Student: The target is a branched-chain amino acid ABC transporter substrate-binding protein from Bacillota: MSVIEKDKIDGIGKSKSNKELLFLITDHLDWSDERYHLVTLQDKINSYVLYIETEQFKEIYTDDEFDFFTIEIHFKYPIIEKCSQFLDVVAKQLGQYDIKISAQTN

The starting antibody Fv, with heavy (HC) and light (LC) chains, is: VH: QVQLQESGPGLVKPSETLSLTCTVSGFSVSRDNYHWVRQAPGKGLEWLGVIYRSGSTNYNTPFTSRLTISVDTSKNQFSLKLSSVTAADTAVYYCARDTALMGFHWGQGTLVTVSS VL: EIVLTQSPDFQSVTPKEKVTITCRASQSLGLNLHWYQQKPDQSPKLLIKHAYQLQSGIPSRFSGSGSGTDFTLTINSLEAEDAATYYCQQTYDEQYTFGQGTKLEIK

Backbone model:
């Protein structure tokens, strides 16, 4: 599962050490088509945010309580400045809702 | 069904304080960020400020000395106070809701006229 | 302060024609630019968020494009009900700003 499948969660798991619920986005796209990549990533993030805000995770984690949520994005290719600028703003807004964004290049 | 409704006096005298309330229906006011935006007659939209779900605020820089945005969770309302008004503050005032999905969802707006 | 400059300020348009409205930012916004429609005597309505995400219930004739400093709203076959003022908005920084507006009228 990957970033191009907006209606699927690429990975989900609870933390052993705190009340965090972790979500994974696997982003395999290169930057040859920047518009397509940014559109695709944005749609994927939006789908995860909707899943969190409608509390759909409670169907799986019925007895758990979470303090915050993390969307961790694993990029195959180094991100471009436009993507970094986008993620910075989105992360700031989502942080107000206890949703964290992190990004790494693998 | 989510609704935002602005209310308050339609006429305010110069030098006095403009005070408006936005009533939120359908969900708790404490869950989201709430904004005030105004529009002078025949003019564009001007963002005034926000009260975040945390209770902290951020105001448009020219308004920082005159503007107060607050929330009353018991009434499910948030409010605007703008002190020392002049005719330049005549506008339609909108409240707006912003969520984790981002993008404003607007109330109906209320006209406030500043006149002697 | 991030300044958004729309073009044109005003356009008189024949139904069925393609309409293009531009918004230019004083600095790069990434994708943090949104479009609102305001019909006469109505509140603004969100059309497109993050440059290109068409909102539910908005006709497919509306589309957005651009990134960074240059953004475009397109109406591919203008309908009479599209007569309105259109605003771009940036949320890149915490001092939100709007463009000055573009008014569309029907010929």
């Amino acid at each position: 599962m990957s970033v191009i499948e907006k209606d699927k969660i690429d990975g989900i798991g609870k933390s052993k050490s705190n009340k965090e619920l972790l979500f994974l986005i696997t982003d395999h796209l290169d930057w040859s088509d920047e518009r397509y990549h940014l559109v695709t990533l944005q749609d994927k993030i939006n789908s995860y945010v909707l899943y969190i805000e409608t509390e759909q995770f409670k169907e799986i984690y019925t007895d758990d309580e979470f303090d915050f949520f993390t969307i961790e994005i694993h990029f195959k290719y180094p991100i471009i400045e436009k993507c970094s600028q986008f993620l910075d703003v989105v992360a700031k807004q989502l942080g107000q809702y206890d949703i964290k964004i992190s990004a790494q290049t693998n | 069904q989510v609704q935002l409704q602005e209310s308050g006096p339609g006429l305010v005298k110069p030098s006095e304080t403009l005070s408006l309330t936005c009533t939120v229906s359908g969900f708790s006011v404490s869950r989201d960020n709430y904004h005030w935006v105004r529009q002078a007659p025949g003019k564009g939209l001007e963002w005034l400020g926000v009260i975040y779900r945390s209770g902290s605020t951020n105001y448009n820089t020219p308004f920082t000395s005159r503007l107060t945005i607050s929330v009353d969770t018991s009434k499910n309302q948030f409010s605007l106070k703008l002190s020392s008004v002049t005719a330049a503050d005549t506008a339609v005032y909108y409240c707006a809701r912003d969520t984790a999905l981002m993008g404003f969802h607007w109330g109906q707006g209320t006209l406030v006229t500043v006149s002697s | 302060e991030i300044v958004l400059t729309q073009s044109p300020d005003f356009q008189s348009v024949t139904p069925k024609e393609k309409v293009t409205i531009t918004c230019r930012a004083s600095q790069s916004l990434g994708l943090n630019l949104h479009w609102y429609q305001q019909k006469p005597d109505q509140s603004p309505k969100l059309l497109i968020k993050h440059a290109y995400q068409l909102q539910s219930g908005i006709p497919s004739r509306f589309s957005g494009s651009g990134s960074g400093t240059d953004f475009t709203l397109t109406i591919n076959s203008l309908e009479a009900e599209d007569a309105a003022t259109y605003y771009c908005q940036q949320t890149y920084d915490e001092q939100y700003t709007f463009g000055q507006g573009t008014k569309l009228e029907i010929k």

Where do they meet?

Tutor: On a mostly helical target surface, where hydrophobic Leu38, Val49, Phe86 and Val89 lie among Glu53, Gln93, Gln96 and Tyr97. All structures and binding effects here come from computed models, not measurements. Antibody residues carry HC or LC and are numbered sequentially along each chain. Each step is compared with the parent sequence, the best design so far.

Student: Is HC alanine 100 to proline better, worse or a tie?

Tutor: Far worse, by prediction. In CDR-H3, the alanine rests against target Glu53 and Tyr97. The proline variant cannot be placed reliably on the target, so there are no new contacts to interpret.

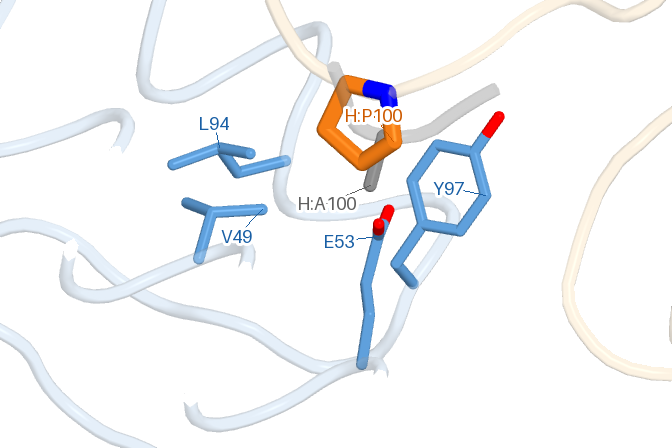
HC alanine 100 (gray) to proline (orange), with target Val49, Glu53, Leu94 and Tyr97 in blue. These views use one predicted model apiece and draw its polar contacts as dashes; the text follows the consensus of the predictions, so the two can differ.

Student: After LC asparagine 32 to phenylalanine, is binding up, down or flat?

Tutor: Sharply up in the prediction, making this the parent sequence. The CDR-L1 asparagine meets only target Val89, while phenylalanine reaches Phe86, Val89, Val90 and Gln93. Covering that largely hydrophobic patch probably outweighs the loss of HC hydrogen bonds to target Gln93 and Gln96. New bonds also form elsewhere, to target Tyr97 and Asp43.

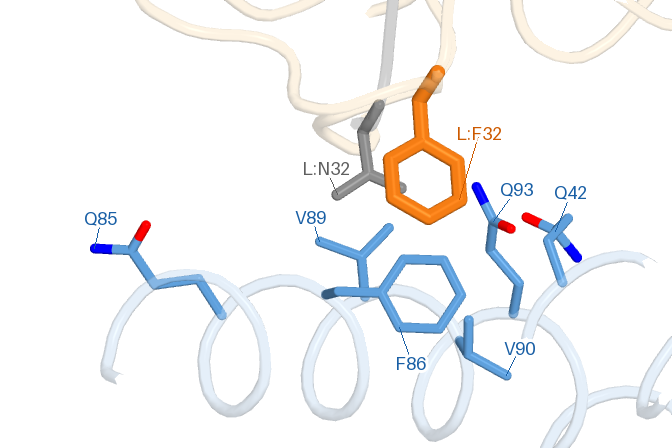
LC asparagine 32 to phenylalanine, with target Phe86, Val89, Val90 and Gln93.

Student: How does HC tyrosine 34 to tryptophan stack up against the parent sequence?

Tutor: Behind it on predicted binding. Neither residue at this CDR-H1 position keeps contact with the target, so contacts don't explain the drop.

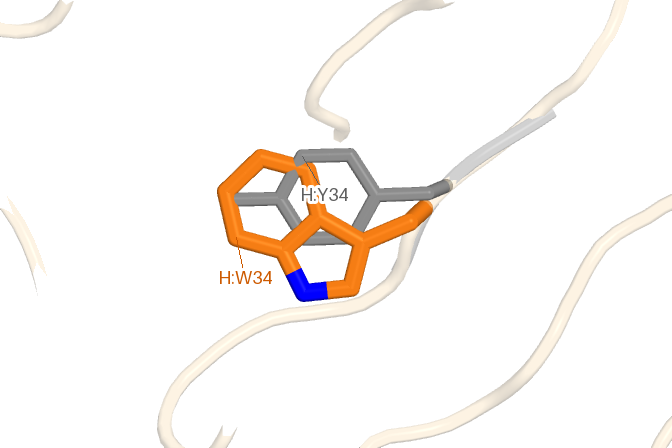
HC tyrosine 34 to tryptophan, with no target residue close enough to draw.

Student: Better, worse or tie for HC tyrosine 52 to lysine?

Tutor: Worse, as modelled. Both residues lie against target Gln96 from CDR-H2, and HC Asn33 even regains a hydrogen bond to it. Lysine's positive charge may be unwelcome beside HC Arg53.

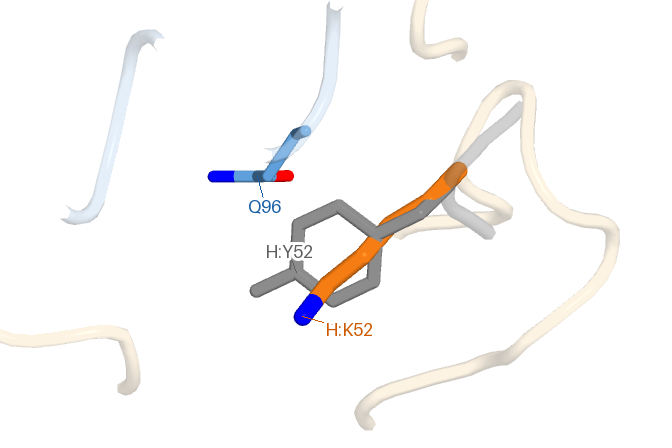
HC tyrosine 52 to lysine, with target Gln96.

Student: Which way does binding go with LC tyrosine 92 to asparagine?

Tutor: Predicted binding goes up, and the mutation is kept. The CDR-L3 tyrosine leans on target Val89, which asparagine only grazes, while HC Met102 gains contact with target Tyr97. Perhaps removing the ring lets neighboring loops settle better.

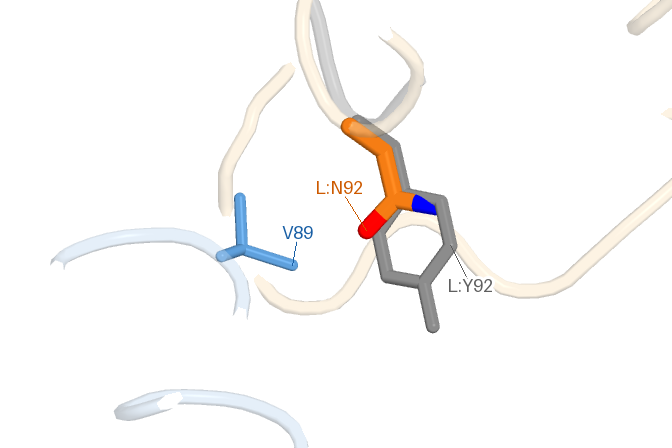
LC tyrosine 92 to asparagine, with target Val89.

Student: How does HC alanine 100 to proline compare on this parent sequence?

Tutor: It is predicted to fall behind. Proline keeps alanine's contacts with target Glu53 and Tyr97 and adds Val49, but HC Met102 loses target Gln93 and Tyr97. Together, the proline results suggest that CDR-H3 dislikes a constrained backbone here.

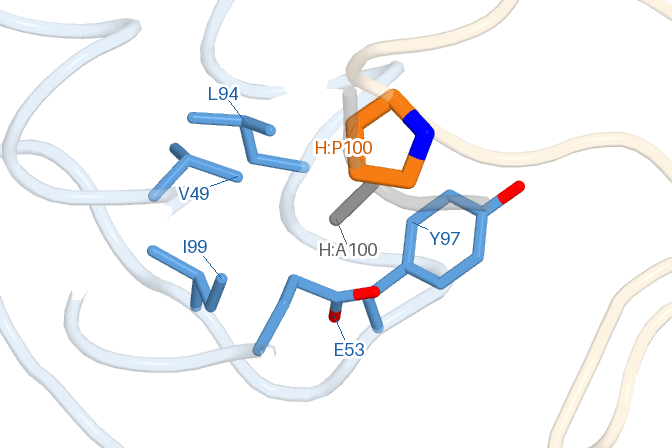
HC alanine 100 to proline, with target Val49, Glu53 and Tyr97.

Student: How would you tag LC glycine 30 to isoleucine: better, worse or tie?

Tutor: Better in the prediction, so it joins the parent sequence. Glycine has no lasting target contact, whereas isoleucine reaches from CDR-L1 to target Gln85 and Phe86. It plausibly extends the hydrophobic packing around LC Phe32.

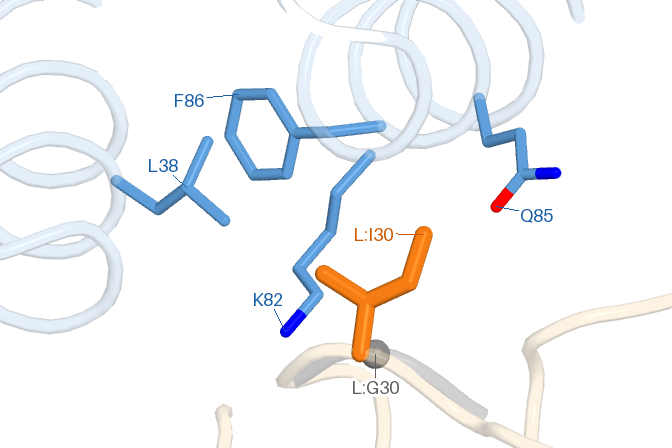
LC glycine 30 to isoleucine, with target Gln85 and Phe86.

Student: Up, down or flat after HC asparagine 33 to leucine?

Tutor: About flat, as computed, so asparagine stays. This CDR-H1 asparagine touches and hydrogen-bonds to target Tyr97. Leucine touches both Gln96 and Tyr97 but gives up that bond, and HC Arg53 loses its bond to the target Gln96 backbone. Added packing may offset the lost bonds.

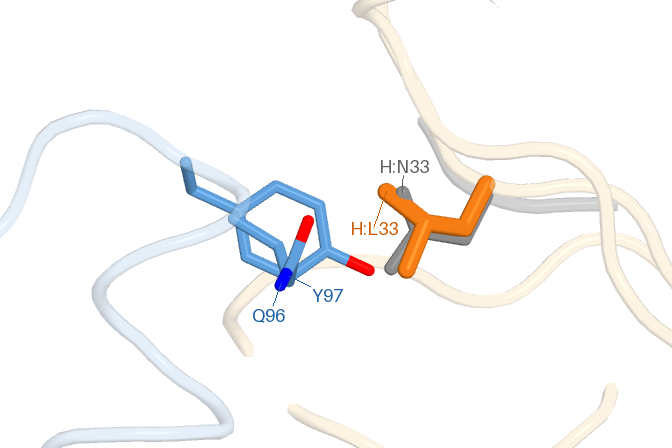
HC asparagine 33 to leucine, with target Gln96 and Tyr97.

Student: Where does HC phenylalanine 104 to isoleucine stand against the parent sequence?

Tutor: Behind it, by prediction. Neither residue steadily touches the target, yet HC Met102 loses target Gln93 while HC Leu101 gains target Asn46. The ring may help hold CDR-H3 in shape.

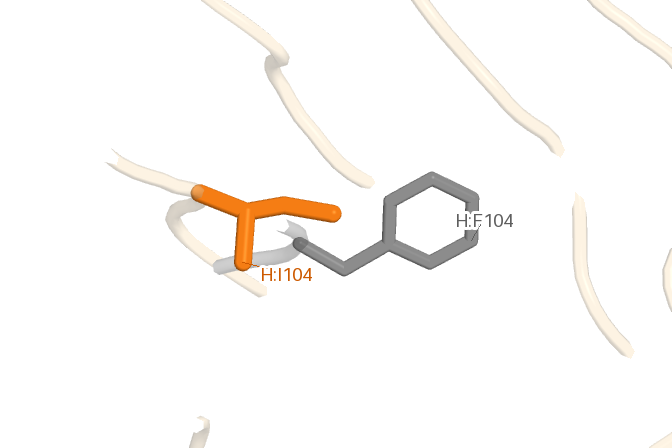
HC phenylalanine 104 to isoleucine, with no target residue close enough to draw.

Student: Is LC glutamate 94 to aspartate better, worse or a tie?

Tutor: A predicted tie, so glutamate stays. This CDR-L3 glutamate pairs with target Lys92 in the starting design, but has no stable target contact in the parent sequence. Nor does aspartate, so shortening it probably changes little.

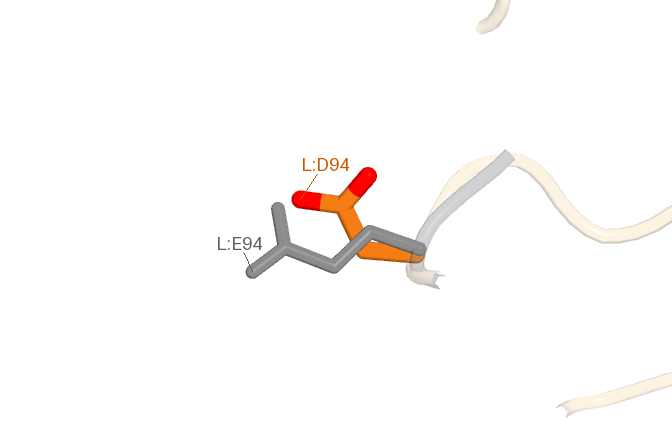
LC glutamate 94 to aspartate, with no target residue close enough to draw.

Student: Does binding rise, fall or hold with HC tyrosine 52 to asparagine?

Tutor: It is predicted to hold, and tyrosine stays. Asparagine keeps the contact with target Gln96 and adds a hydrogen bond to it. The ring seems replaceable, which points to charge or flexibility as lysine's problem.

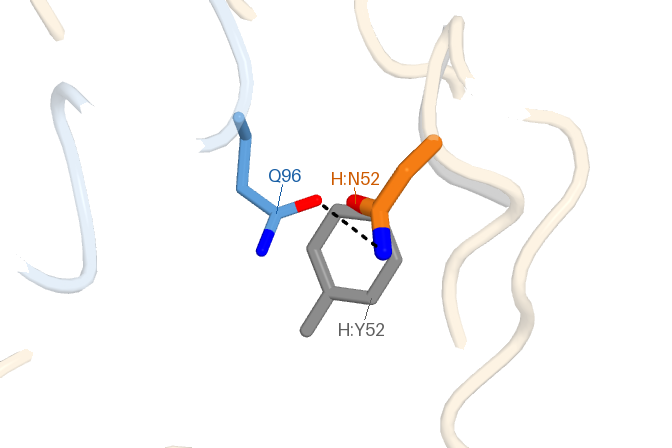
HC tyrosine 52 to asparagine, with target Gln96.

Student: How does HC aspartate 98 to glycine stack up?

Tutor: Far behind the parent sequence in the prediction. The CDR-H3 aspartate makes a backbone hydrogen bond to target Tyr97, which glycine hardly reaches. HC Asn33 and HC Thr99 also lose their bonds to that tyrosine, although HC Asp32 gains one. Glycine's flexibility may loosen the loop that organizes this network.

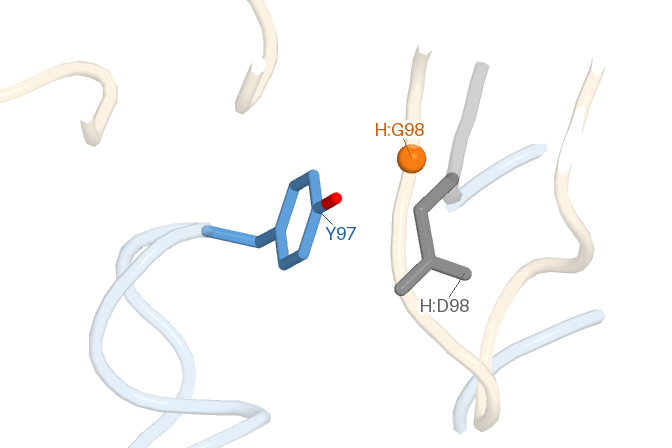
HC aspartate 98 to glycine, with target Tyr97.

Student: Better, worse or tie for LC threonine 91 to lysine?

Tutor: A tie, as modelled, so threonine stays. Both residues hydrogen-bond to target Gln93 through the CDR-L3 backbone, which is probably why this side-chain swap matters little.

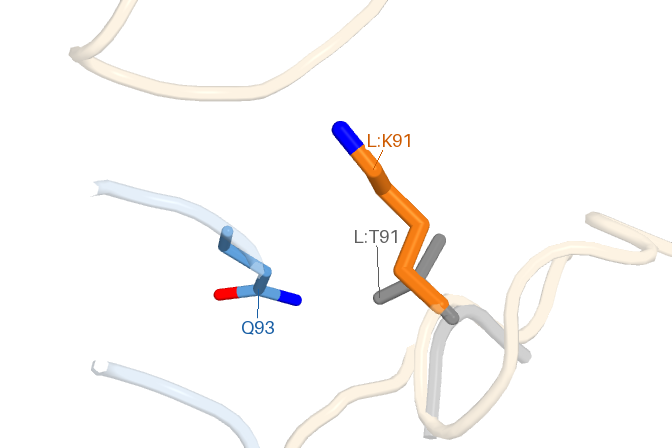
LC threonine 91 to lysine, with target Gln93.

Student: Is binding up, down or flat after HC aspartate 32 to valine?

Tutor: Down, by prediction. The CDR-H1 aspartate sits near target Glu53, another negative charge. Valine removes that repulsion and only brushes target Tyr97. CDR-H3 gains contacts with target Glu53, but HC Arg53 loses its backbone partners, target Gln96 and Tyr97, and its packing against the latter. Those losses may outweigh the relief.

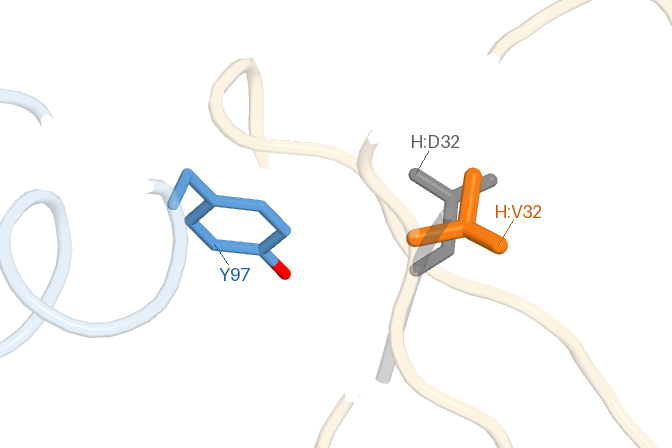
HC aspartate 32 to valine, with target Tyr97.

Student: How does LC leucine 31 to aspartate compare with the parent sequence?

Tutor: Far behind on predicted binding. The CDR-L1 leucine nestles against target Leu38 and Val39, while aspartate merely skims Gln42 and Phe86. HC hydrogen bonds to target Gln96 and Tyr97 also disappear. A short, charged side chain is costly to take out of water and probably fits this hydrophobic spot poorly.

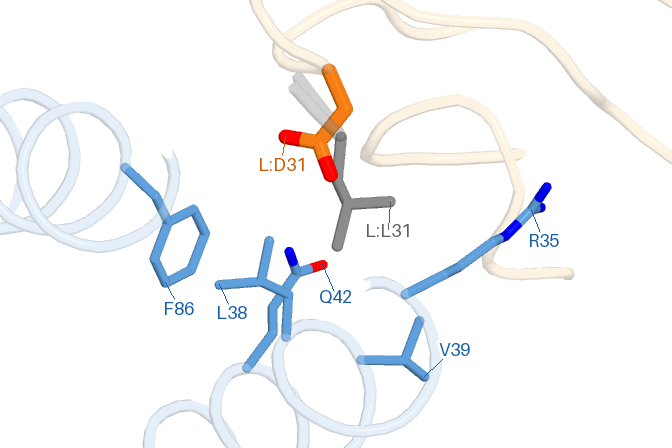
LC leucine 31 to aspartate, with target Leu38, Val39, Gln42 and Phe86.

Student: Which design comes out best overall?

Tutor: The one combining LC asparagine 32 to phenylalanine, LC tyrosine 92 to asparagine and LC glycine 30 to isoleucine. Its interface is modelled with confidence, and its predicted binding is far better than the starting design's. Its sequence is: VH: QVQLQESGPGLVKPSETLSLTCTVSGFSVSRDNYHWVRQAPGKGLEWLGVIYRSGSTNYNTPFTSRLTISVDTSKNQFSLKLSSVTAADTAVYYCARDTALMGFHWGQGTLVTVSS VL: EIVLTQSPDFQSVTPKEKVTITCRASQSLILFLHWYQQKPDQSPKLLIKHAYQLQSGIPSRFSGSGSGTDFTLTINSLEAEDAATYYCQQTNDEQYTFGQGTKLEIK

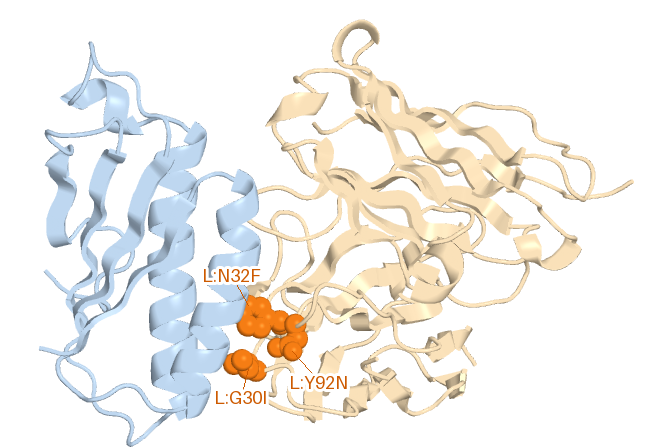
The whole final complex, with the target pale blue, the antibody pale orange and the mutated side chains as orange spheres.

Student: So what does this target want from a binder?

Tutor: The predictions favor a hydrophobic CDR-L1: LC Ile30 against target Gln85 and Phe86, LC Leu31 against target Leu38 and Val39, and aromatic LC Phe32 over target Phe86, Val89 and Val90. At LC position 92, they prefer the smaller asparagine to tyrosine.

They also favor preserving the hydrogen bonds around target Tyr97, made by HC Asn33, HC Arg53, HC Asp98 and HC Thr99, with small HC Ala100 alongside. Leucine is tolerated at HC position 33, and either tyrosine or asparagine at HC position 52.

They disfavor aspartate at LC position 31 and, on the HC, lysine at 52, glycine at 98 and proline at 100. They also favor keeping HC Asp32 despite its like-charged neighbor, and HC Tyr34 and HC Phe104, which may support the loops without steadily touching the target.